# Fitting a nanobody to holo-[acyl-carrier-protein] synthase

This site on bacterial holo-[acyl-carrier-protein] synthase mixes oily side chains with charges of both signs. A binder has to cover the oily patches without cutting charged groups off from water and leaving them unpaired. All structures and binding changes described here come from computation, not experiment.

Target sequence: MLGCDIIEIERIEKSILKFGDNFLKHILSDNEIVLYNKRGKKAEFAAGRFAAKEAVSKALGTGIGIDYRFTDIEILPNEHGKPYVYLKSQKKENIEISISHSRMNAVAVCIIKEAE

Starting nanobody: QVQLQESGGGLVQAGGSLRLSCTVSGRIYSNSVTGWFRQAAGKGREFVAAMAWGSDFAYHTDSVKGRFTISKDSAKNTMYLQMNSLKPEDTAVYYCAHAKKFVFLPDESDYDNWGQGTQVTVSS

Here is the predicted structure of the unmutated complex.
Amino acid sequence: MLGCDIIEIERIEKSILKFGDNFLKHILSDNEIVLYNKRGKKAEFAAGRFAAKEAVSKALGTGIGIDYRFTDIEILPNEHGKPYVYLKSQKKENIEISISHSRMNAVAVCIIKEAE
Amino acid sequence: QVQLQESGGGLVQAGGSLRLSCTVSGRIYSNSVTGWFRQAAGKGREFVAAMAWGSDFAYHTDSVKGRFTISKDSAKNTMYLQMNSLKPEDTAVYYCAHAKKFVFLPDESDYDNWGQGTQVTVSS
């Protein structure tokens, strides 16, 4: 199953500047906020996570807000920097995610692999 | 295409309450936003409140903060605006607006789909 999303970084940046932590805590989990802070509080990081969570939601085929909120979907790296997807804190190794940025946009692609 | 149907407007005395509803038909993505704008006679359209569908992130303009509350029912694809402690200056046509992608909530130009509007009249 496949999902994809793209977001303008500027929209995320404006929202961070206007709304601060109130915006961020509705998008990023506590663990992702720690990582955001360690990586310099970059709007592109938040935009990448936003795009990634939408890509995961599309690949799962879930309705709006029914099964997972954005904070229920975590994308955290291992020690080598490879991103792993967690749903409600459970690691999902069959879900692959890739995030890329240009100067203006963040894009993410999600693939859900069959177990067998 | 997304279609919007507003309801709940009407005439009310100052201090009263109304609840506006906006039902969004068509596909709604988790990063979509729905909100309310209003236009008083002879004035430009102004932002009131908006809320994201995939989170509880919401914003209310300062003049309605504490009196108006935006909320949603995701199972019914409906966005609500609860308007309490209404004042004559709240008299306007209220428009539901929807964006398929996340937008900077107050920015009218980022919303692509608009309802026909519902009149709210607050008498003194």
């Amino acid at each position: 199953m496949l999902g994809c999303d793209i977001i303008e970084i500027e929209r995320i940046e404006k929202s961070i500047l206007k709304f601060g932590d109130n915006f961020l805590k509705h998008i990023l989990s506590d663990n992702e906020i720690v990582l955001y802070n360690k990586r310099g509080k970059k709007a592109e990081f938040a935009a990448g996570r936003f795009a990634a969570k939408e890509a995961v939601s599309k690949a799962l085929g879930t309705g709006i807000g029914i099964d997972y909120r954005f904070t229920d979907i975590e994308i955290l790296p291992n020690e080598h920097g490879k991103p792993y997807v967690y749903l409600k804190s459970q690691k999902k190794e069959n879900i692959e995610i890739s995030i890329s940025h240009s100067r203006m946009n963040a894009v993410a692609v999600c693939i859900i692999k069959e177990a067998e | 295409q997304v279609q919007l149907q507003e309801s709940g407007g009407g005439l009310v005395q100052a201090g009263g309450s109304l609840r506006l509803s906006c039902t969004v038909s068509g596909r709604i993505y988790s990063n979509s936003v729905t909100g309310w704008f209003r236009q008083a006679a002879g004035k430009g359209r102004e932002f009131v409140a908006a809320m994201a569908w995939g989170s509880d992130f919401a914003y209310h303009t300062d003049s309605v903060k504490g009196r108006f509350t935006i909320s949603k029912d995701s199972a019914k694809n409906t966005m609500y605006l609860q308007m309490n402690s209404l004042k004559p200056e709240d008299t306007a046509v209220y428009y539901c607006a929807h964006a398929k992608k996340f937008v900077f909530l107050p920015d009218e130009s980022d919303y692509d789909n608009w309802g026909q509007g519902t009149q709210v009249t607050v008498s003194s």

Residues are numbered sequentially along each chain, not by an antibody scheme. Each mutant is made from, and compared with, the current lead, initially the starting nanobody.

## The CDR1 and CDR3 loops

What do S30I and V103Y do, given that binder S30 hydrogen-bonds to target E54 and S57, while V103 grazes target R11?

Result: The pair is predicted to strengthen binding and is carried forward. The pose shifts, with I30 against target S57 and F70, and Y103 against target I7, R11 and F50. Added nonpolar contact may help, though neither edit can be credited alone.

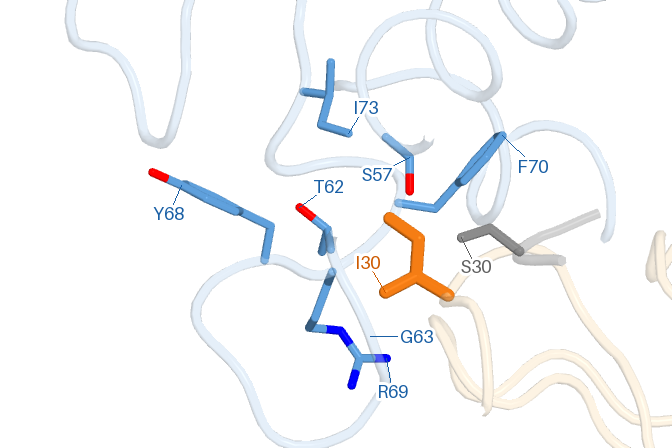
S30I near target S57, Y68 and F70, with the old side chain gray, the new one orange and target residues blue. Each close-up shows one of several predicted models, with close polar atoms joined by dashes; the text goes by what most predictions agree on, which may be fewer bonds.

How do K100R and P106D fare, when binder K100 has no steady partner and P106 only brushes target K18?

Result: This mutant is a poorer predicted binder. D106 forms a salt bridge with target K18, but the pose moves and binder G54 loses its backbone hydrogen bond to target F70, perhaps outweighing the gain.

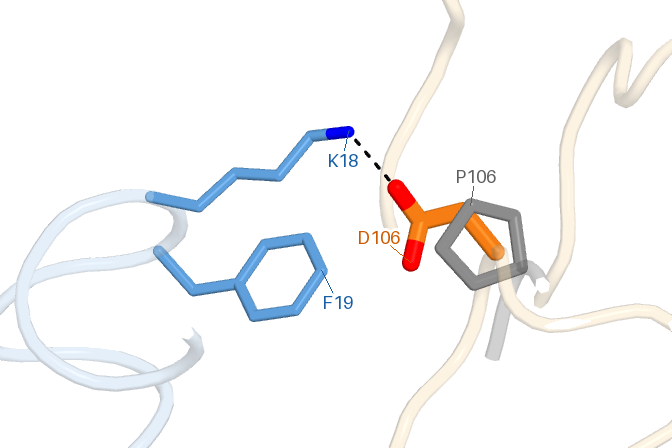
P106D beside target K18 and F19.

What if K100R comes instead with L105A, trimming a leucine that rests on target F19?

Result: The edits are expected to enhance affinity, and both join the current lead. Neither new residue touches the target steadily, although binder I30 gains contact with target I64. The contacts offer no clear explanation.

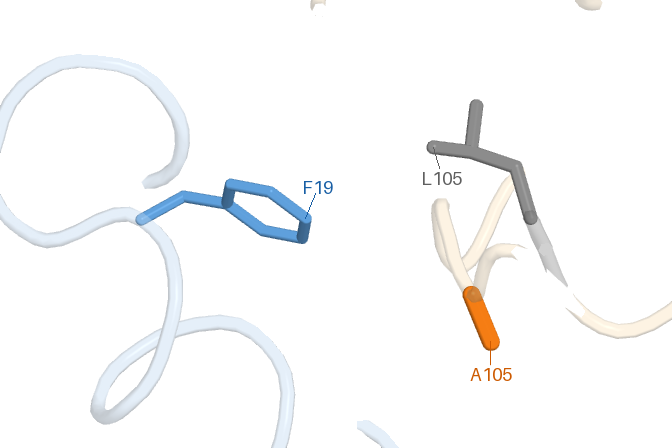
L105A beside target F19.

What does A99R do where the alanine has no lasting target contact?

Result: It is predicted to be harmful. R99 lies near target R11, so repulsion between positive charges is a plausible cause.

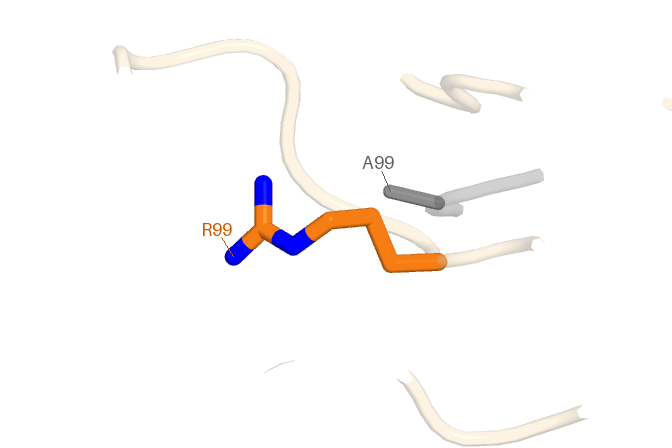
A99R, with no target residue close enough to draw.

## CDR2 and the charged contacts

What follows from D56N, which neutralizes the binder aspartate paired with target R69?

Result: The edit is predicted to destabilize the complex greatly. The salt bridge disappears, and N56 merely skims target H26. Since the two side chains are similar in size, the missing charge is the likely cause.

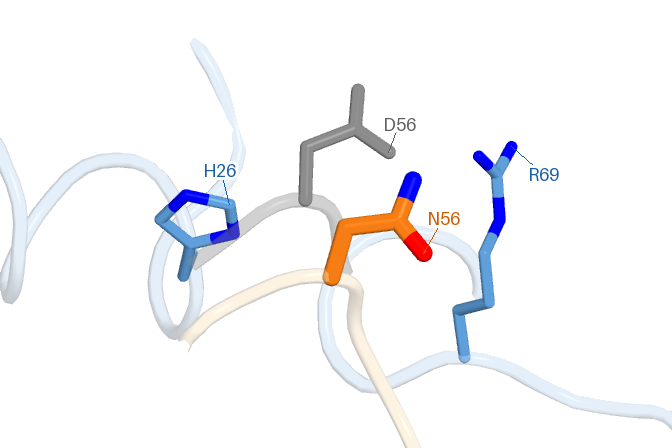
D56N near target H26 and R69.

What about V33A with K101Y? Binder V33 has no steady contact, whereas K101 pairs with target D5, hydrogen-bonds to the I6 backbone, touches F50 and sits near K58.

Result: The combination is predicted to weaken binding. Y101 only grazes target D5 and K58. Losing the lysine's polar bonds may cost more than easing repulsion from K58 saves, though V33A could contribute.

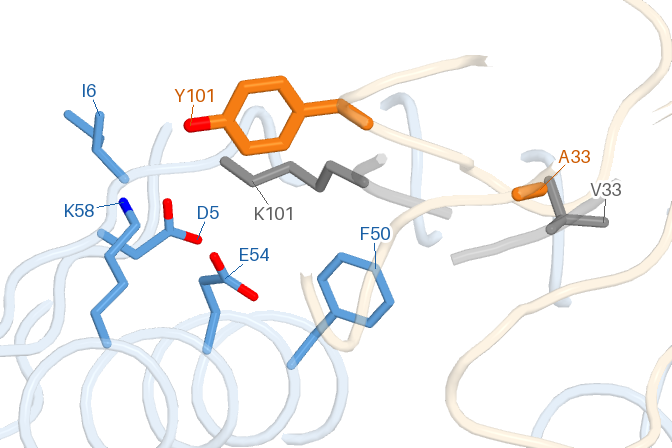
K101Y and V33A, with target D5, I6 and K58.

How does the complex respond to F57S and Y59M, when both binder rings touch target F19, and F57 also meets target N22 and F23?

Result: Affinity is expected to fall sharply. M59 still touches F19, but S57 leaves that patch and hydrogen-bonds to target H26. A small polar group probably cannot replace the aromatic packing.

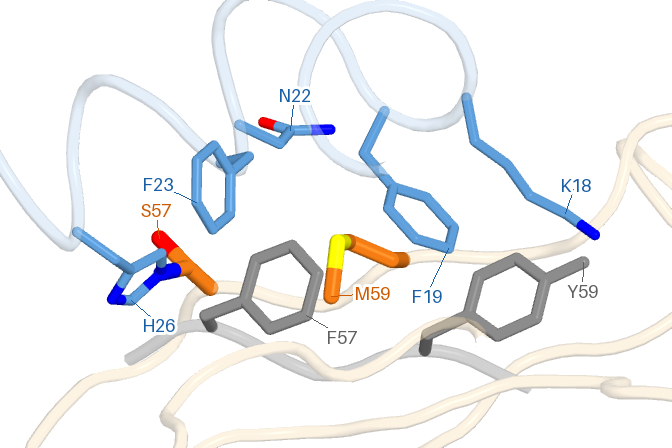
F57S and Y59M near target F19, F23 and H26.

What happens with S55D and Y59F, where binder S55 hydrogen-bonds to target H26 and Y59 leans on target F19?

Result: This is a much poorer predicted binder. Both contacts survive, yet the pose shifts and CDR1 loses contacts with target G61, I64 and I66. Whether the new charge or the missing hydroxyl is responsible remains unclear.

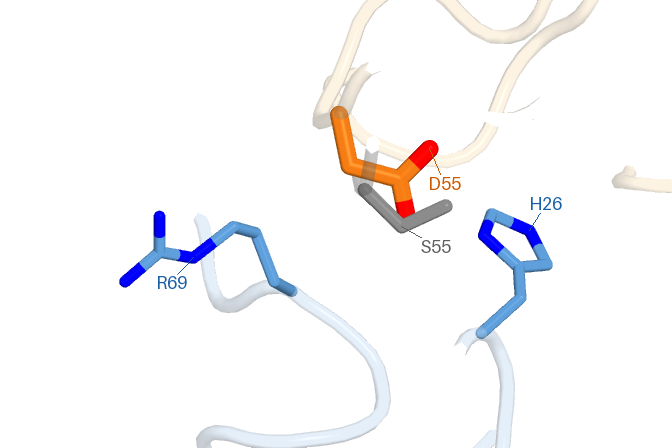
S55D near target H26 and R69.

## The face against the target's helices

What comes of Y103V, which restores the original valine where tyrosine touches target I7 and R11 and makes a backbone hydrogen bond to target S15?

Result: It is predicted to strengthen binding greatly and is carried forward. V103 keeps those contacts and adds target F50, while binder A58 gains a backbone hydrogen bond to target N22. The compact side chain seems to fit better, suggesting that S30I drove the first mutant's gain.

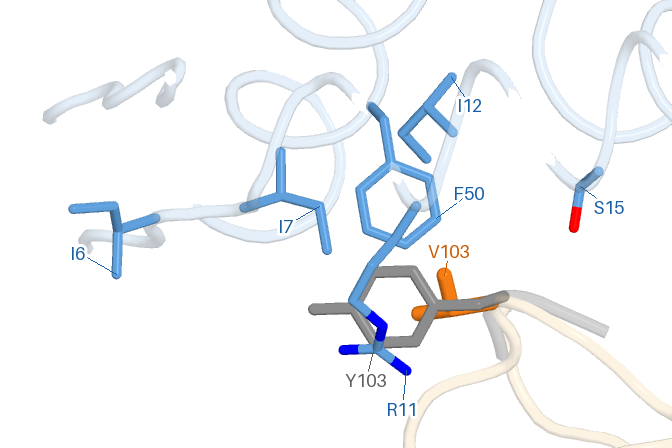
Y103V among target I7, R11, S15 and F50.

What do A58M and Y59N do, given binder A58's bond to target N22 and Y59's contact with target F19?

Result: They are predicted to be very harmful. N59 still touches F19, but M58 has no steady contact. Both the lost backbone bond and the lost ring could matter.

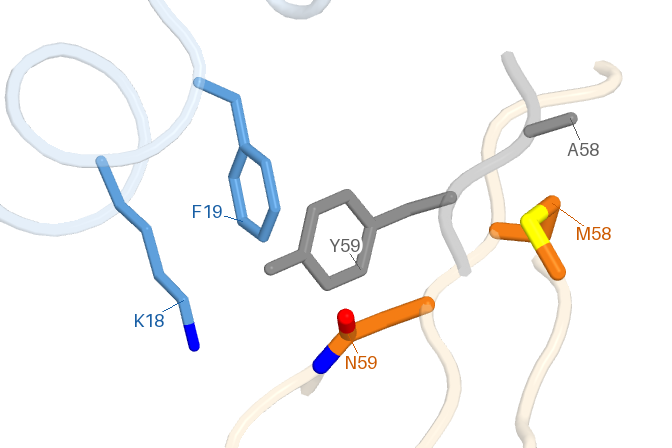
Y59N and A58M, with target K18 and F19.

And if Y59N accompanies F57L, replacing the ring that lies against target F19, N22 and F23?

Result: Binding is predicted to weaken greatly. L57 touches target F19, F23 and H26, and N59 hydrogen-bonds to target K18, but binder hydrogen bonds to target H26 and N22 vanish. This patch may prefer broad, flat rings.

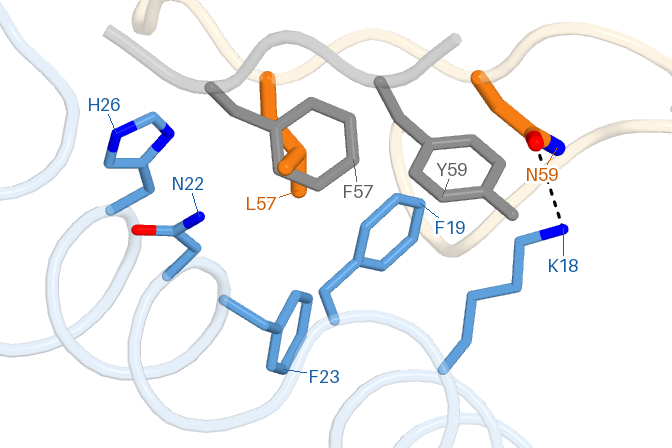
F57L and Y59N near target K18, F19 and F23.

How do S55Y and V103Y fare, with binder S55 bonded to target H26 and V103 nestled against target I7, R11 and F50?

Result: They are predicted to destabilize the complex severely. Y55 reaches target F23, H26, I27, F50 and F70, but the pose shifts and Y103 lacks the F50 contact. Tyrosine at 103 is already disfavored, so the effect of S55Y is uncertain.

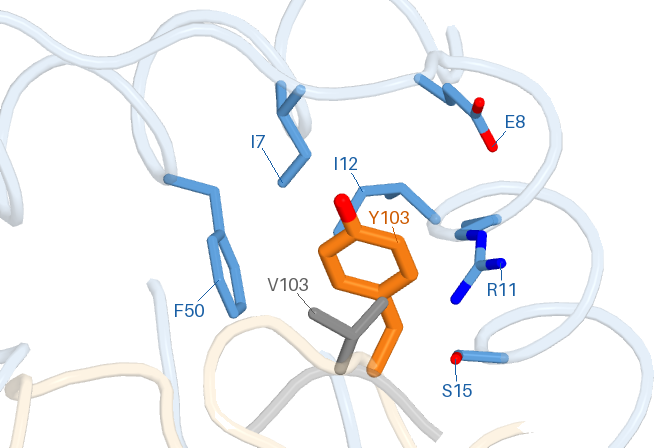
V103Y among target I7, R11 and F50.

## CDR1 and its neighboring loops

What about N31V with F57H? Binder N31 hydrogen-bonds to target H26 and E54, and F57 covers target F19 and F23.

Result: The pair is expected to reduce affinity substantially. V31 touches target E54 and F70 without those bonds, while H57 trades the phenylalanines for target N22 and H26. Each edit plausibly mismatches the polarity of its surroundings.

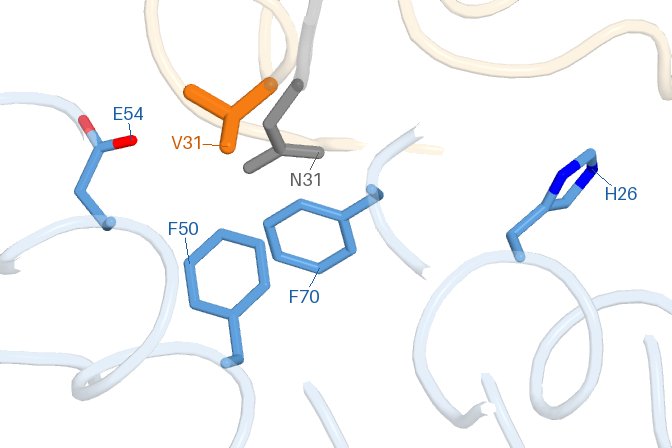
N31V among target H26, F50, E54 and F70.

What does A58G do, when the alanine meets target N22 through its backbone?

Result: It makes a far poorer predicted binder. That hydrogen bond is lost, as are binder N31's contacts with target H26 and F50. Glycine's flexibility may loosen the local backbone.

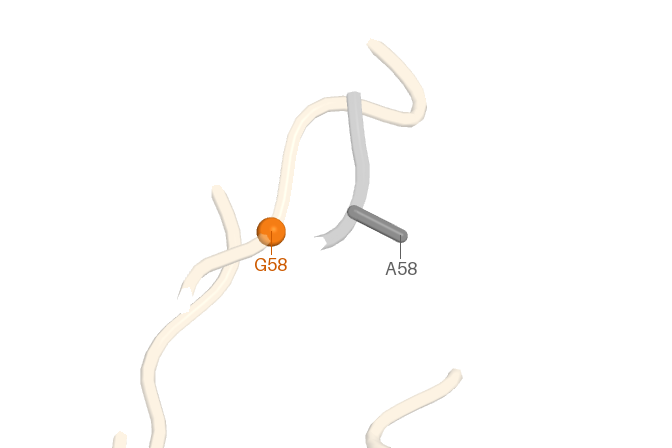
A58G, with no target residue within drawing range.

What follows from I28S and V103T, where binder I28 touches target I66 and V103 sits against target I7, R11 and F50?

Result: The edits are predicted to be strongly harmful. In a shifted pose, S28 meets target I64 and T103 only brushes R11. Hydroxyl groups probably suit these oily contacts poorly, though the two effects cannot be separated.

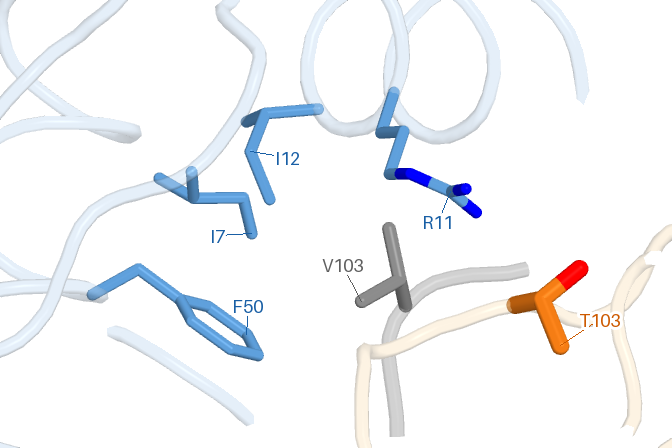
V103T near target I7, R11 and F50.

How does A58R fare at the position whose backbone bonds to target N22?

Result: It is predicted to be harmless, leaving binding about the same, and the current lead stays. R58 keeps the bond that the methionine and glycine mutants lose, suggesting that backbone placement matters more than side-chain size.

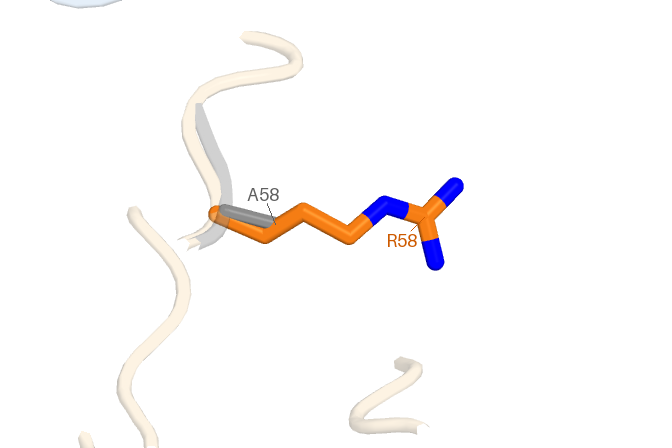
A58R, with no target residue near enough to show.

What does I30W do where the isoleucine lies among target I64, Y68, F70 and I73?

Result: It is expected to reduce affinity greatly. W30 makes broad contact and hydrogen-bonds to target S57, but binder R27 and N31 lose their bonds to target G61 and H26, respectively. The bulky ring may displace the rest of CDR1.

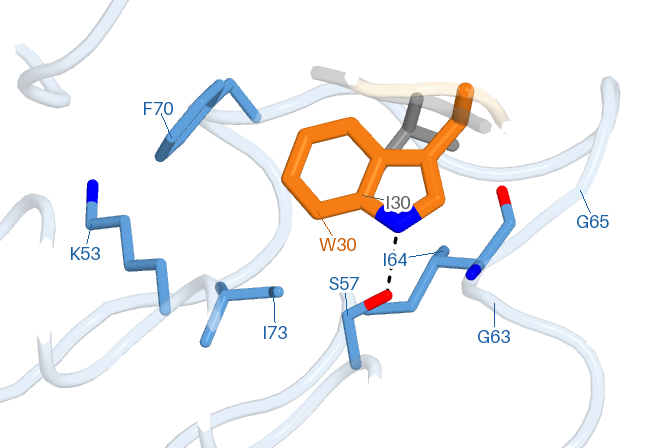
I30W among target S57, I64, F70 and I73.

## The whole interface

The best design carries S30I, K100R and L105A, with valine restored at 103. It is a far better predicted binder than the starting nanobody, and its interface is modelled with confidence.

Final sequence: QVQLQESGGGLVQAGGSLRLSCTVSGRIYINSVTGWFRQAAGKGREFVAAMAWGSDFAYHTDSVKGRFTISKDSAKNTMYLQMNSLKPEDTAVYYCAHARKFVFAPDESDYDNWGQGTQVTVSS

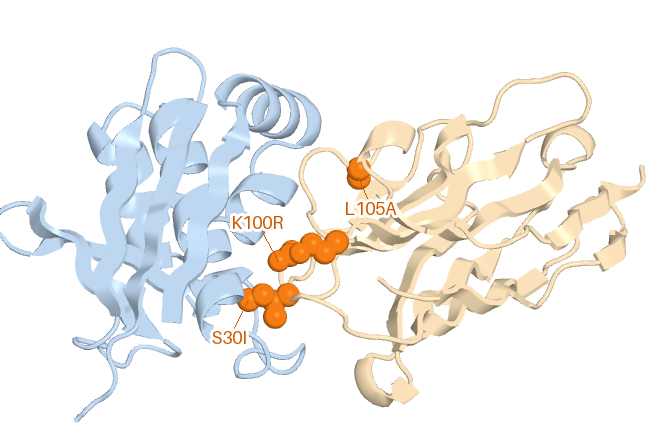
The final complex, with the target pale blue, the binder pale orange and side chains that differ from the start as orange spheres.

The predictions favor moderately sized nonpolar side chains at binder positions 30 and 103: isoleucine against target I64, Y68, F70 and I73, and valine against target I7, R11 and F50. They also favor keeping binder F57 and Y59 over target F19, although that evidence comes from paired edits.

Around this packing, the favored design pairs binder D56 with target R69, K101 with target D5, and D110 with target R11. Binder R100, unpaired when introduced, reaches target E54 in the final model. Hydrogen bonds come from binder N31 and S55 and from the backbone at 54 and 58.

The predictions argue against neutralizing binder position 56, putting positive charge at 99 or glycine at 58, and placing large rings at 30 or 103. They tend to disfavor a new contact when it comes at the expense of neighboring hydrogen bonds.